# Side chain by side chain: a minibinder for a BolA family protein

The target is a BolA family transcriptional regulator from Alphaproteobacteria.

Target sequence: MGLEQQINDALVSALSPTALAVINESHKHAGHSGDDGSGESHWRVEITAPALDGKSRIAKHRAIHAALGTDIIGRIHALSLQIS

Starting minibinder: SKARVIRRMRKALELVPEEMTEEQEADVEFLNYLVNGPNVPGPPPPMKLSEEMLQEMLEDFEEVMGVDTSDVQ

Structure prediction before any mutation:
């Protein structure tokens, strides 16, 4: 299964978000520095989850990083988070 | 640049107070992991987070810890 589905499944499983969008932004970097040609290198995640309520911003990032795990993190060149 | 953000994170880790809450200690451990990699055998995973996300985490860490690294080049 593709990386988009893996990111989605990991975040759903760990955080039970009330809103989640996983957006492939690799096309915005095509032909620029940092593009590896895979089409799966640059990702944006927009997430709202009650499990994150009350956490500091760094703690929210910590929770999301843990939810993705080392395998997914190792496959992403750049990750942008919008946490609301 | 991402390199500057990482240098600021290293400085912030030097400035943390000795007395911290458990949540602050967890944040320090996470930031240290991002800068220095996991504390396990083998090469550390490469840092793959965007500069924007690292900058946001640095700013929040500074606020939580009461430190300022804005003068680091």
């Amino acid at each position: 299964m593709g990386l988009e589905q893996q990111i989605n499944d990991a975040l759903v499983s760990a955080l039970s978000p009330t809103a989640l969008a996983v957006i492939n932004e690799s096309h915005k970097h095509a032909g620029h520095s940092g593009d590896d040609g895979s089409g799966e290198s640059h990702w944006r995640v927009e997430i709202t989850a009650p499990a994150l309520d009350g956490k500091s911003r760094i703690a929210k990032h910590r929770a999301i990083h843990a939810a993705l795990g080392t395998d997914i993190i190792g496959r992403i060149h750049a990750l942008s988070l919008q946490i609301s | 640049s991402k390199a500057r953000v990482i240098r600021r994170m290293r400085k912030a880790l030097e400035l943390v107070p000795e007395e911290m809450t458990e949540e602050q200690e967890a944040d320090v451990e996470f930031l240290n992991y991002l800068v220095n990699g996991p504390n396990v055998p083998g090469p550390p995973p490469p840092m793959k987070l965007s500069e924007e996300m690292l900058q946001e985490m640095l700013e929040d860490f500074e606020e939580v810890m009461g430190v300022d690294t804005s003068d680091v080049q």

Every structure and binding effect described here is a computer prediction, and none has been measured.

## 1. Does changing the binder's Met57 to Trp reduce binding?

Yes, predicted binding falls. Met57, in the binder's third helix, rests against the target's Ile58 and His61. The mutant has no reliable bound structure, though a reasonable guess is that the rigid indole ring is too bulky for a space that suits flexible methionine. The starting design remains the parent sequence, the one each new mutant is built on.

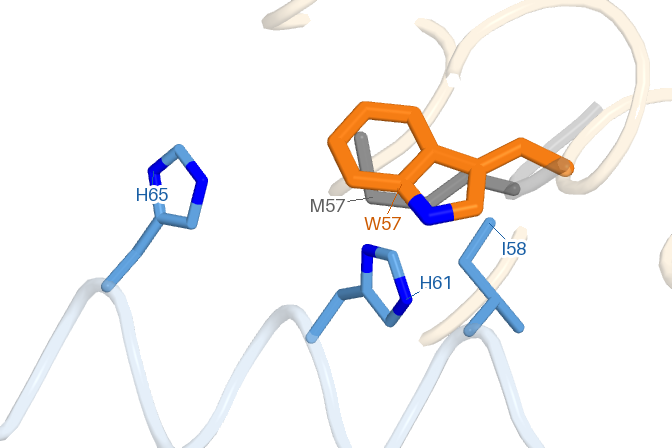
Met57 to Trp beside target Ile58, His61 and His65, with the old side chain gray, the new one orange and target residues blue. Here and below, any dashes link polar atoms that lie close in one sampled model; the text follows the consensus of the predictions, so the two can differ.

## 2. Would Phe30 to Gln, Asp60 to Trp and Phe61 to Glu disrupt binding?

Yes, modelled binding is disrupted. Phe30, in the binder's second helix, lies among target Ile58, His61, Arg62 and His65. In the third helix, Asp60 hydrogen bonds to the backbone of target Arg57, and Phe61 touches target Ile58. The mutant cannot be placed with confidence. Swapping aromatic rings for polar groups probably costs hydrophobic packing, but no single substitution can be blamed.

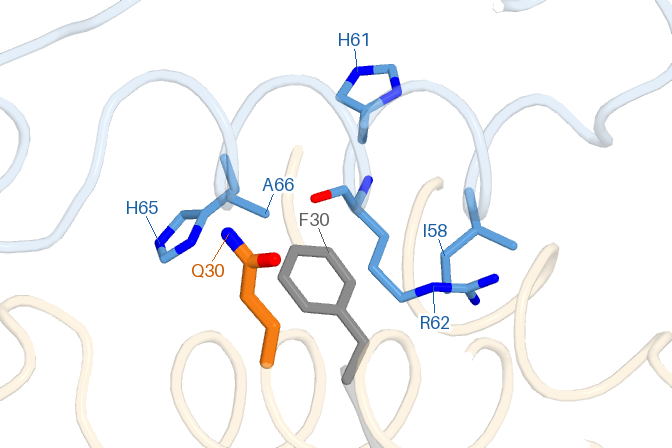
Phe30 to Gln, overlaid on the parent's pose, with target Ile58, His61, Arg62 and His65.

## 3. Is the Met57 to Gln mutant worth pursuing for binding?

No, it is expected to bind worse. Glutamine is close to methionine in length, but its polar amide may be a poor neighbor for the hydrocarbon side chain of target Ile58. With no dependable pose for the mutant, that remains an inference.

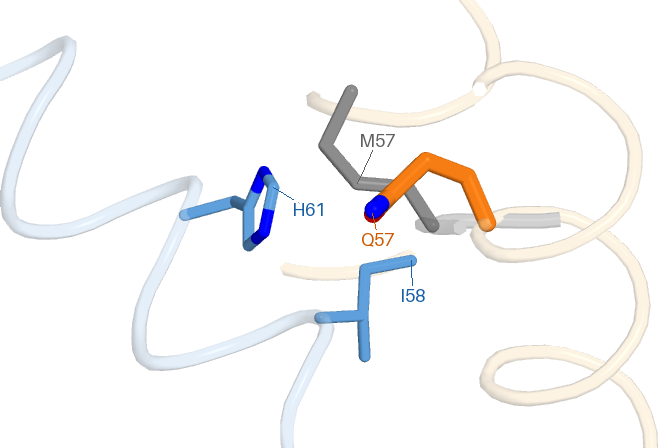
Met57 to Gln beside target Ile58 and His61.

## 4. Which way does affinity move with Asp27 to Glu, Glu52 to Asp and Phe61 to Val?

Downward, in the prediction. Asp27, in the binder's second helix, touches target Ile58 and forms a salt bridge with target Arg62. Binder Phe61 also meets Ile58, while Glu52 in the same helix has no stable partner on the target. The mutant's placement is uncertain. A longer acid could misalign the bridge, or the small valine could leave Ile58 less covered.

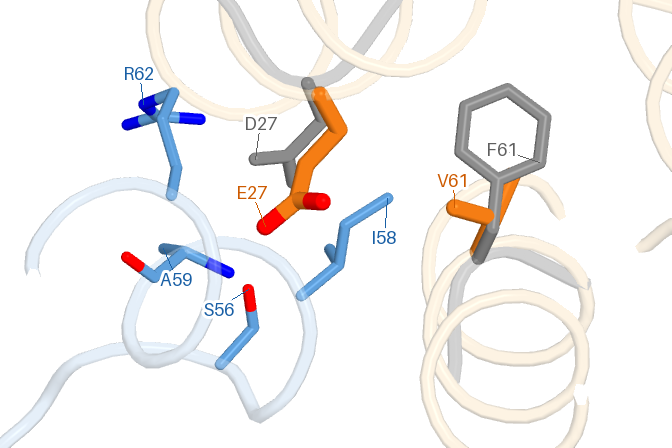
Asp27 to Glu and Phe61 to Val, overlaid on the parent's pose, with target Ser56, Ile58, Ala59 and Arg62.

## 5. Any binding penalty from Glu56 to Asp?

None is predicted, and no bonus either. This third-helix residue still leans on target Arg57, and the shorter acid adds a salt bridge to it. Meanwhile, binder Met53 loses touch with target His61. The gain and loss may offset each other, and the parent sequence keeps Glu56.

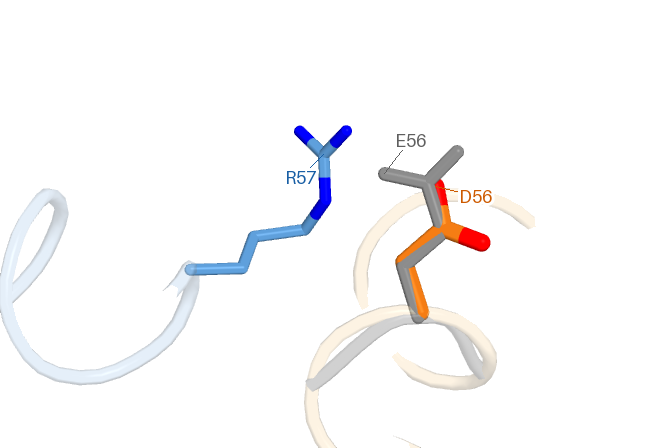
Glu56 to Asp beside target Arg57, with the old binder overlaid on the new pose.

## 6. Does Asp60 to Ser reduce binding to the target?

No, it greatly increases predicted binding. Binder Asp60 sits against target Ser56 and Arg57, hydrogen bonding to the latter's backbone. Serine bonds to the backbone of both Arg57 and Ile58 and nestles against them. These residues begin a target helix, where backbone groups often lack partners, and a small hydroxyl may fit that spot more closely than a carboxylate.

Elsewhere, binder Glu59 and Glu63 gain salt bridges to target Arg57, and binder Lys48 gains a backbone hydrogen bond with target His77, although binder Leu31 leaves Ile58. Ser60 joins the parent sequence.

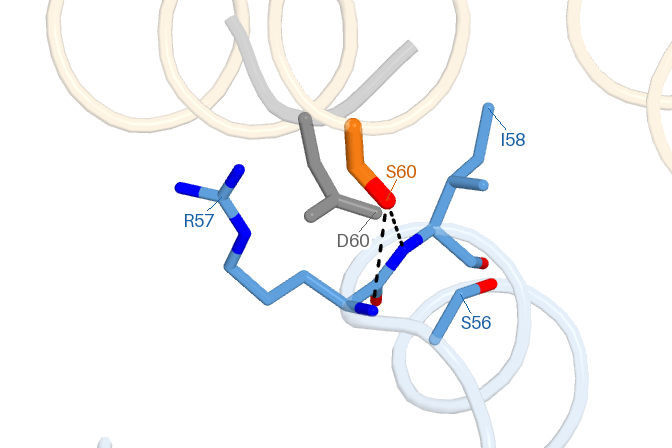
Asp60 to Ser beside target Ser56, Arg57 and Ile58.

## 7. Would Glu23 to Arg, Phe30 to Asp and Phe61 to Trp disrupt binding?

Yes, computed binding is severely disrupted. Glu23, in the binder's second helix, pairs with target Arg62, so arginine would turn attraction into repulsion. Aspartate removes the ring at position 30, and tryptophan adds bulk beside target Ile58. Any of these could hurt, and there is no trustworthy complex to inspect.

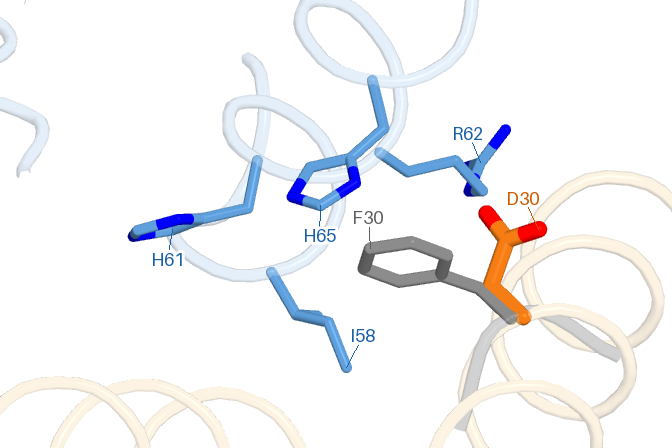
Phe30 to Asp, overlaid on the parent's pose, with target Ile58, His61, Arg62 and His65.

## 8. Is the Leu49 to Phe mutant worth pursuing?

Not for binding, which is predicted to be about the same. Leu49, in the binder's loop, only grazes target Leu79, and phenylalanine merely brushes Leu79 and His65. Binder Tyr33 gains contact with target His65, and binder Lys48 with target Ile73, to no evident benefit. The ring may bury too little surface to matter, and Leu49 stays.

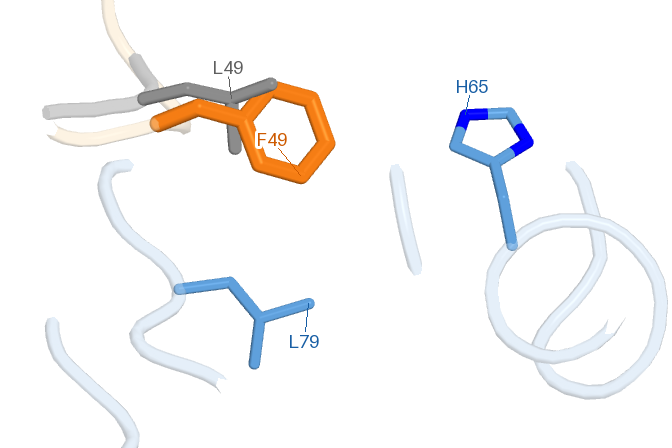
Leu49 to Phe beside target His65 and Leu79.

## 9. Which direction does affinity move with Met53 to Phe?

Upward, according to the model. Met53, in the binder's third helix, touches target His61, Ser80 and Leu81. Phenylalanine keeps only His61, and binder Lys48 loses a backbone hydrogen bond with target Leu79. An aromatic ring may sit well against histidine, but the contacts alone do not explain the gain. Phe53 enters the parent sequence.

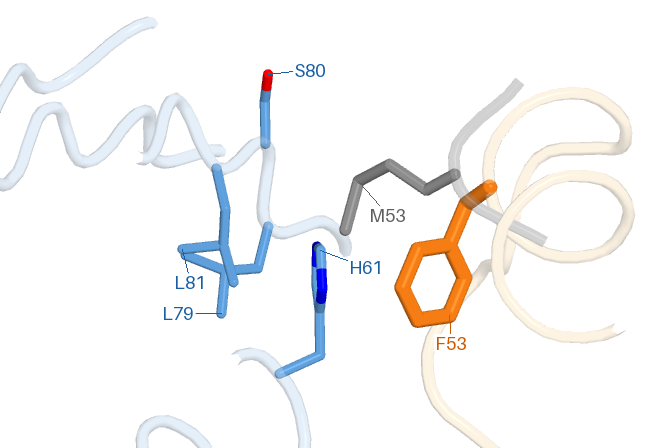
Met53 to Phe beside target His61, Leu79, Ser80 and Leu81.

## 10. Any binding penalty from Met57 to Ile?

Yes, a large predicted penalty. Isoleucine meets target Ile58 and His61, just as methionine does. Around it, binder Phe53 gains contact with target Leu81 and binder Glu56 with target His61, while binder Met47 lets go of target Ile76. These shifts offer no clear explanation, though the branched side chain may fit awkwardly among its present neighbors. The parent sequence is unchanged.

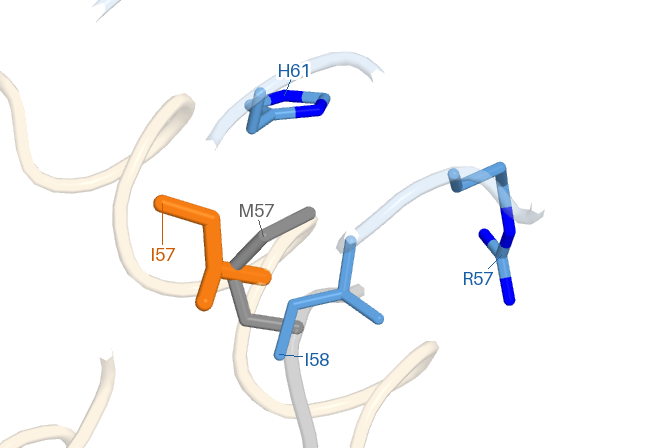
Met57 to Ile beside target Arg57, Ile58 and His61.

## 11. Do Asp27 to Glu, Glu56 to Met and Ser60 to Ile reduce binding?

Yes, they sharply reduce predicted binding. Isoleucine lacks the hydroxyl that Ser60 offers the target backbone, methionine removes a negative charge beside target Arg57, and glutamate lengthens the side chain paired with target Arg62. Losing serine is a plausible cause, but the substitutions come together and yield no convincing bound arrangement.

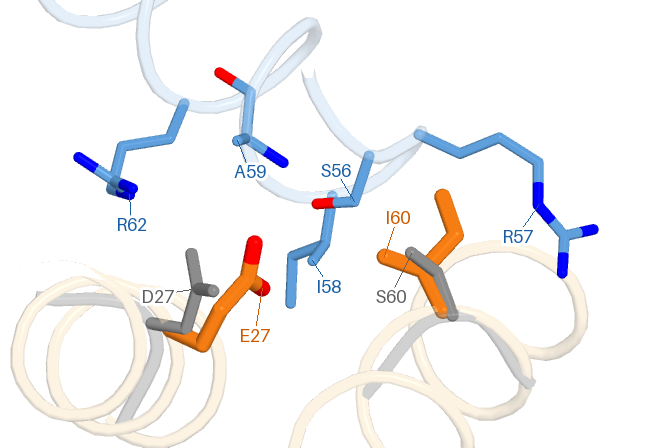
Ser60 to Ile and Asp27 to Glu, overlaid on the parent's pose, with target Ser56, Arg57, Ile58 and Arg62.

## 12. Would Phe30 to Leu disrupt binding to the target?

Yes, modelled binding suffers badly. Leucine still reaches target Ile58 and Arg62 but loses His61 and His65. Since this is the only substitution, it suggests that hydrophobicity is not enough here: the site seems to need a broad, flat ring that extends to the histidines.

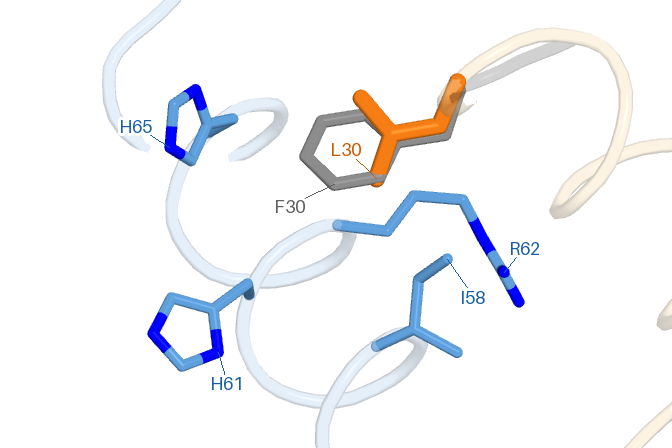
Phe30 to Leu among target Ile58, His61, Arg62 and His65.

## 13. Is the mutant with Met47 to Pro, Phe53 to Asn and Met57 to Ile worth pursuing?

Yes, it is predicted to bind better. In the binder's loop, Met47 lies along target Ile76, His77, Ala78 and Leu79. Proline gives up His77 but adds His65 and Ile73, and its ring may stiffen the loop in a useful shape. Nearby, binder Pro44 gains target Thr70 and Ile73, and binder Lys48 gains target Ala78.

Asn53 keeps phenylalanine's contact with target His61 and also reaches target Leu81, hydrogen bonding to its backbone. Ile57 still meets target Ile58 and His61. That substitution is costly alone, so its effect either depends on its neighbors or is outweighed by theirs. All three are carried into the parent sequence, with the credit belonging to the set.

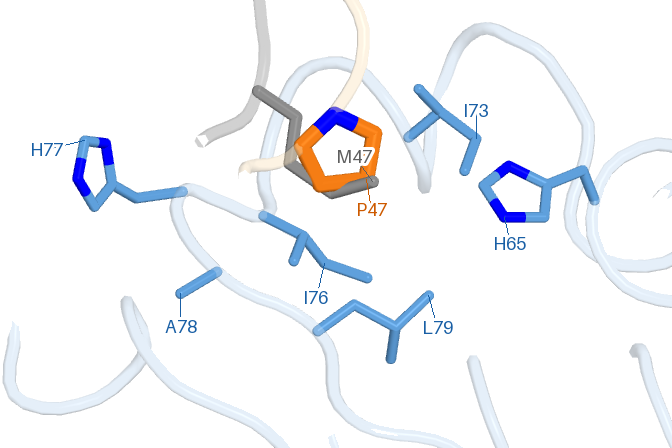
Met47 to Pro with target His65, Ile73, Ile76, His77, Ala78 and Leu79.

## 14. Which way does affinity move with Phe30 to Trp?

Nowhere much; computed affinity stays put. Tryptophan covers target Ile58, His61, Arg62 and His65, as phenylalanine does. Set beside the leucine result, this supports a preference for an aromatic ring, with nothing gained from a larger one. The parent sequence keeps Phe30.

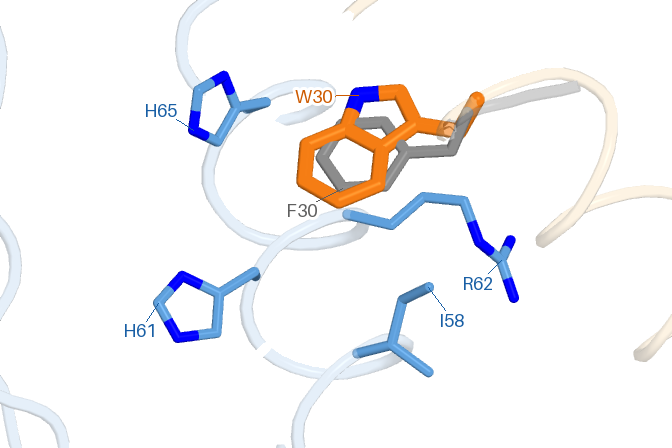
Phe30 to Trp among target Ile58, His61, Arg62 and His65.

## 15. Any binding penalty from Ala26 to Lys?

The model shows neither a penalty nor a bonus. Ala26, in the binder's second helix, touches target Arg62. Lysine preserves that contact while bringing a positive charge close to the arginine. Its flexibility, or the binder's nearby Glu23 and Asp27, may soften the repulsion. Ala26 is retained.

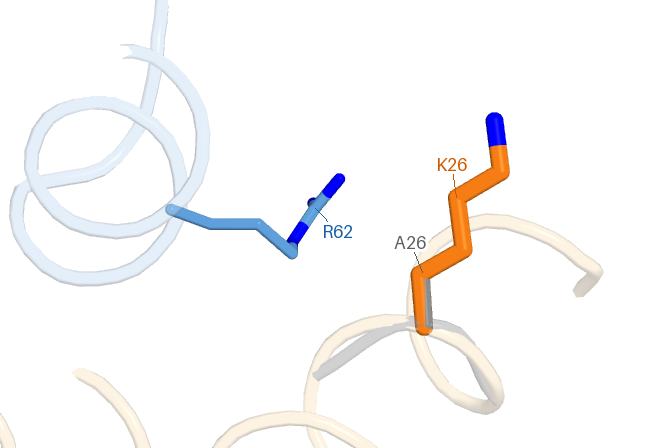
Ala26 to Lys beside target Arg62.

## 16. Do Pro47 to Gln, Asn53 to Gly and Ile57 to Val reduce binding?

Yes, predicted binding drops steeply. Gln47 makes no lasting contact with the target, and binder Pro44 loses target Thr70, Ile73 and Gly74. Gly53 forfeits the hydrogen bond to target Leu81 and hardly reaches His61, while Val57 keeps target Ile58 and His61. Binder Lys48 gains hydrogen bonds to the target backbone at Ile73 and Ile76, apparently too little to compensate. The parent sequence stands.

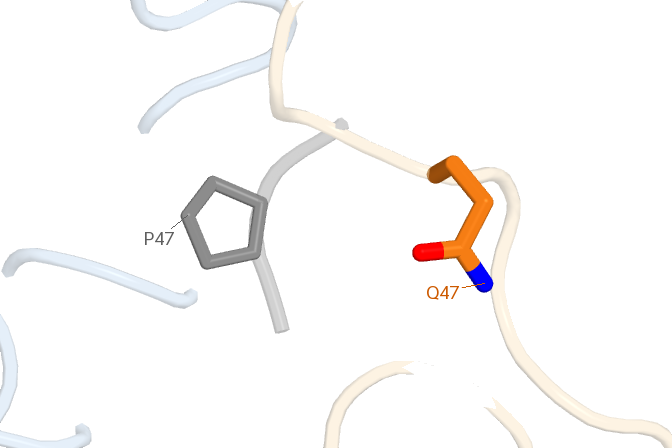
Pro47 to Gln, with the old binder overlaid on the new pose and no target residue near enough to draw.

## 17. Would Ala26 to Glu, Asn53 to Met and Ser60 to Asp disrupt binding?

Yes, binding is expected to be far weaker. Glu26 forms a salt bridge with target Arg62, but binder Glu23 loses its own. Met53 touches target Ser80 and Leu81 without asparagine's hydrogen bond. Asp60 bonds to target Ser56 and the Ile58 backbone, but not the Arg57 backbone.

Binder Glu56 also loses a hydrogen bond to target His61, and binder Glu59 its bridge to target Arg57. Mutant 6 makes the return to aspartate a likely contributor, though it is not isolated here. None of these substitutions is kept.

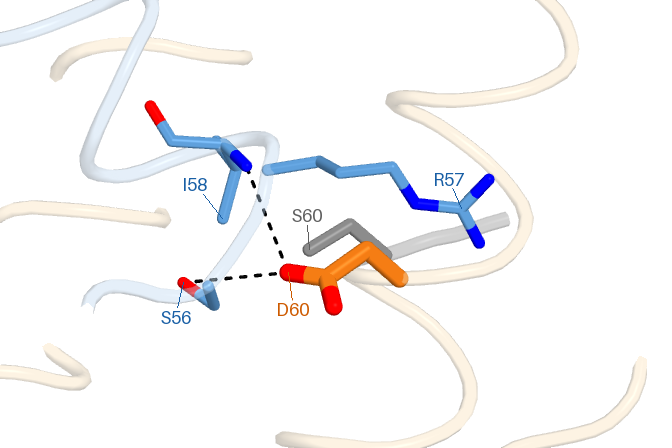
Ser60 to Asp beside target Ser56, Arg57 and Ile58.

## What this target wants from a binder

The best design is mutant 13, predicted to bind far better than the start and modelled with a confident interface. It differs from the start by Met47 to Pro, Met53 to Asn, Met57 to Ile and Asp60 to Ser.

Final sequence: SKARVIRRMRKALELVPEEMTEEQEADVEFLNYLVNGPNVPGPPPPPKLSEENLQEILESFEEVMGVDTSDVQ

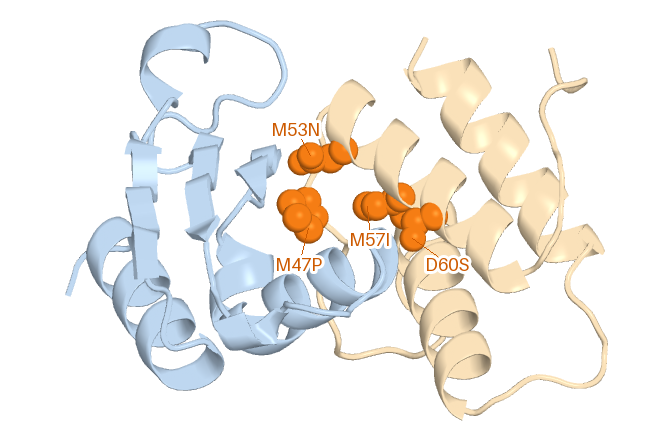
The final complex, with the target pale blue, the binder pale orange and side chains that differ from the start as orange spheres.

The predictions most clearly favor an aromatic ring at binder position 30, spanning target Ile58, His61, Arg62 and His65, and a small serine at position 60, hydrogen bonding to the target backbone at Arg57 and Ile58. Around these, the favored design sets acids against the target's arginines: Glu23 and Asp27 against Arg62, and Glu59 and Glu63 against Arg57. Hydrophobic side chains at binder positions 57 and 61 cover target Ile58.

The predictions also favor Pro47, Asn53 and Ile57 as a group. With them, the binder's loop prolines settle around target Ile73, its Lys48 backbone pairs with target His77 and Leu79, and its Asn53 bonds to the target strand at Leu81.

They argue against leucine at binder position 30, aspartate at 60, and tryptophan, glutamine or an unaccompanied isoleucine at 57. Combinations that put a polar residue at 30, replace Phe61, or remove Pro47 and Asn53 together also fare poorly, though the individual causes are less certain.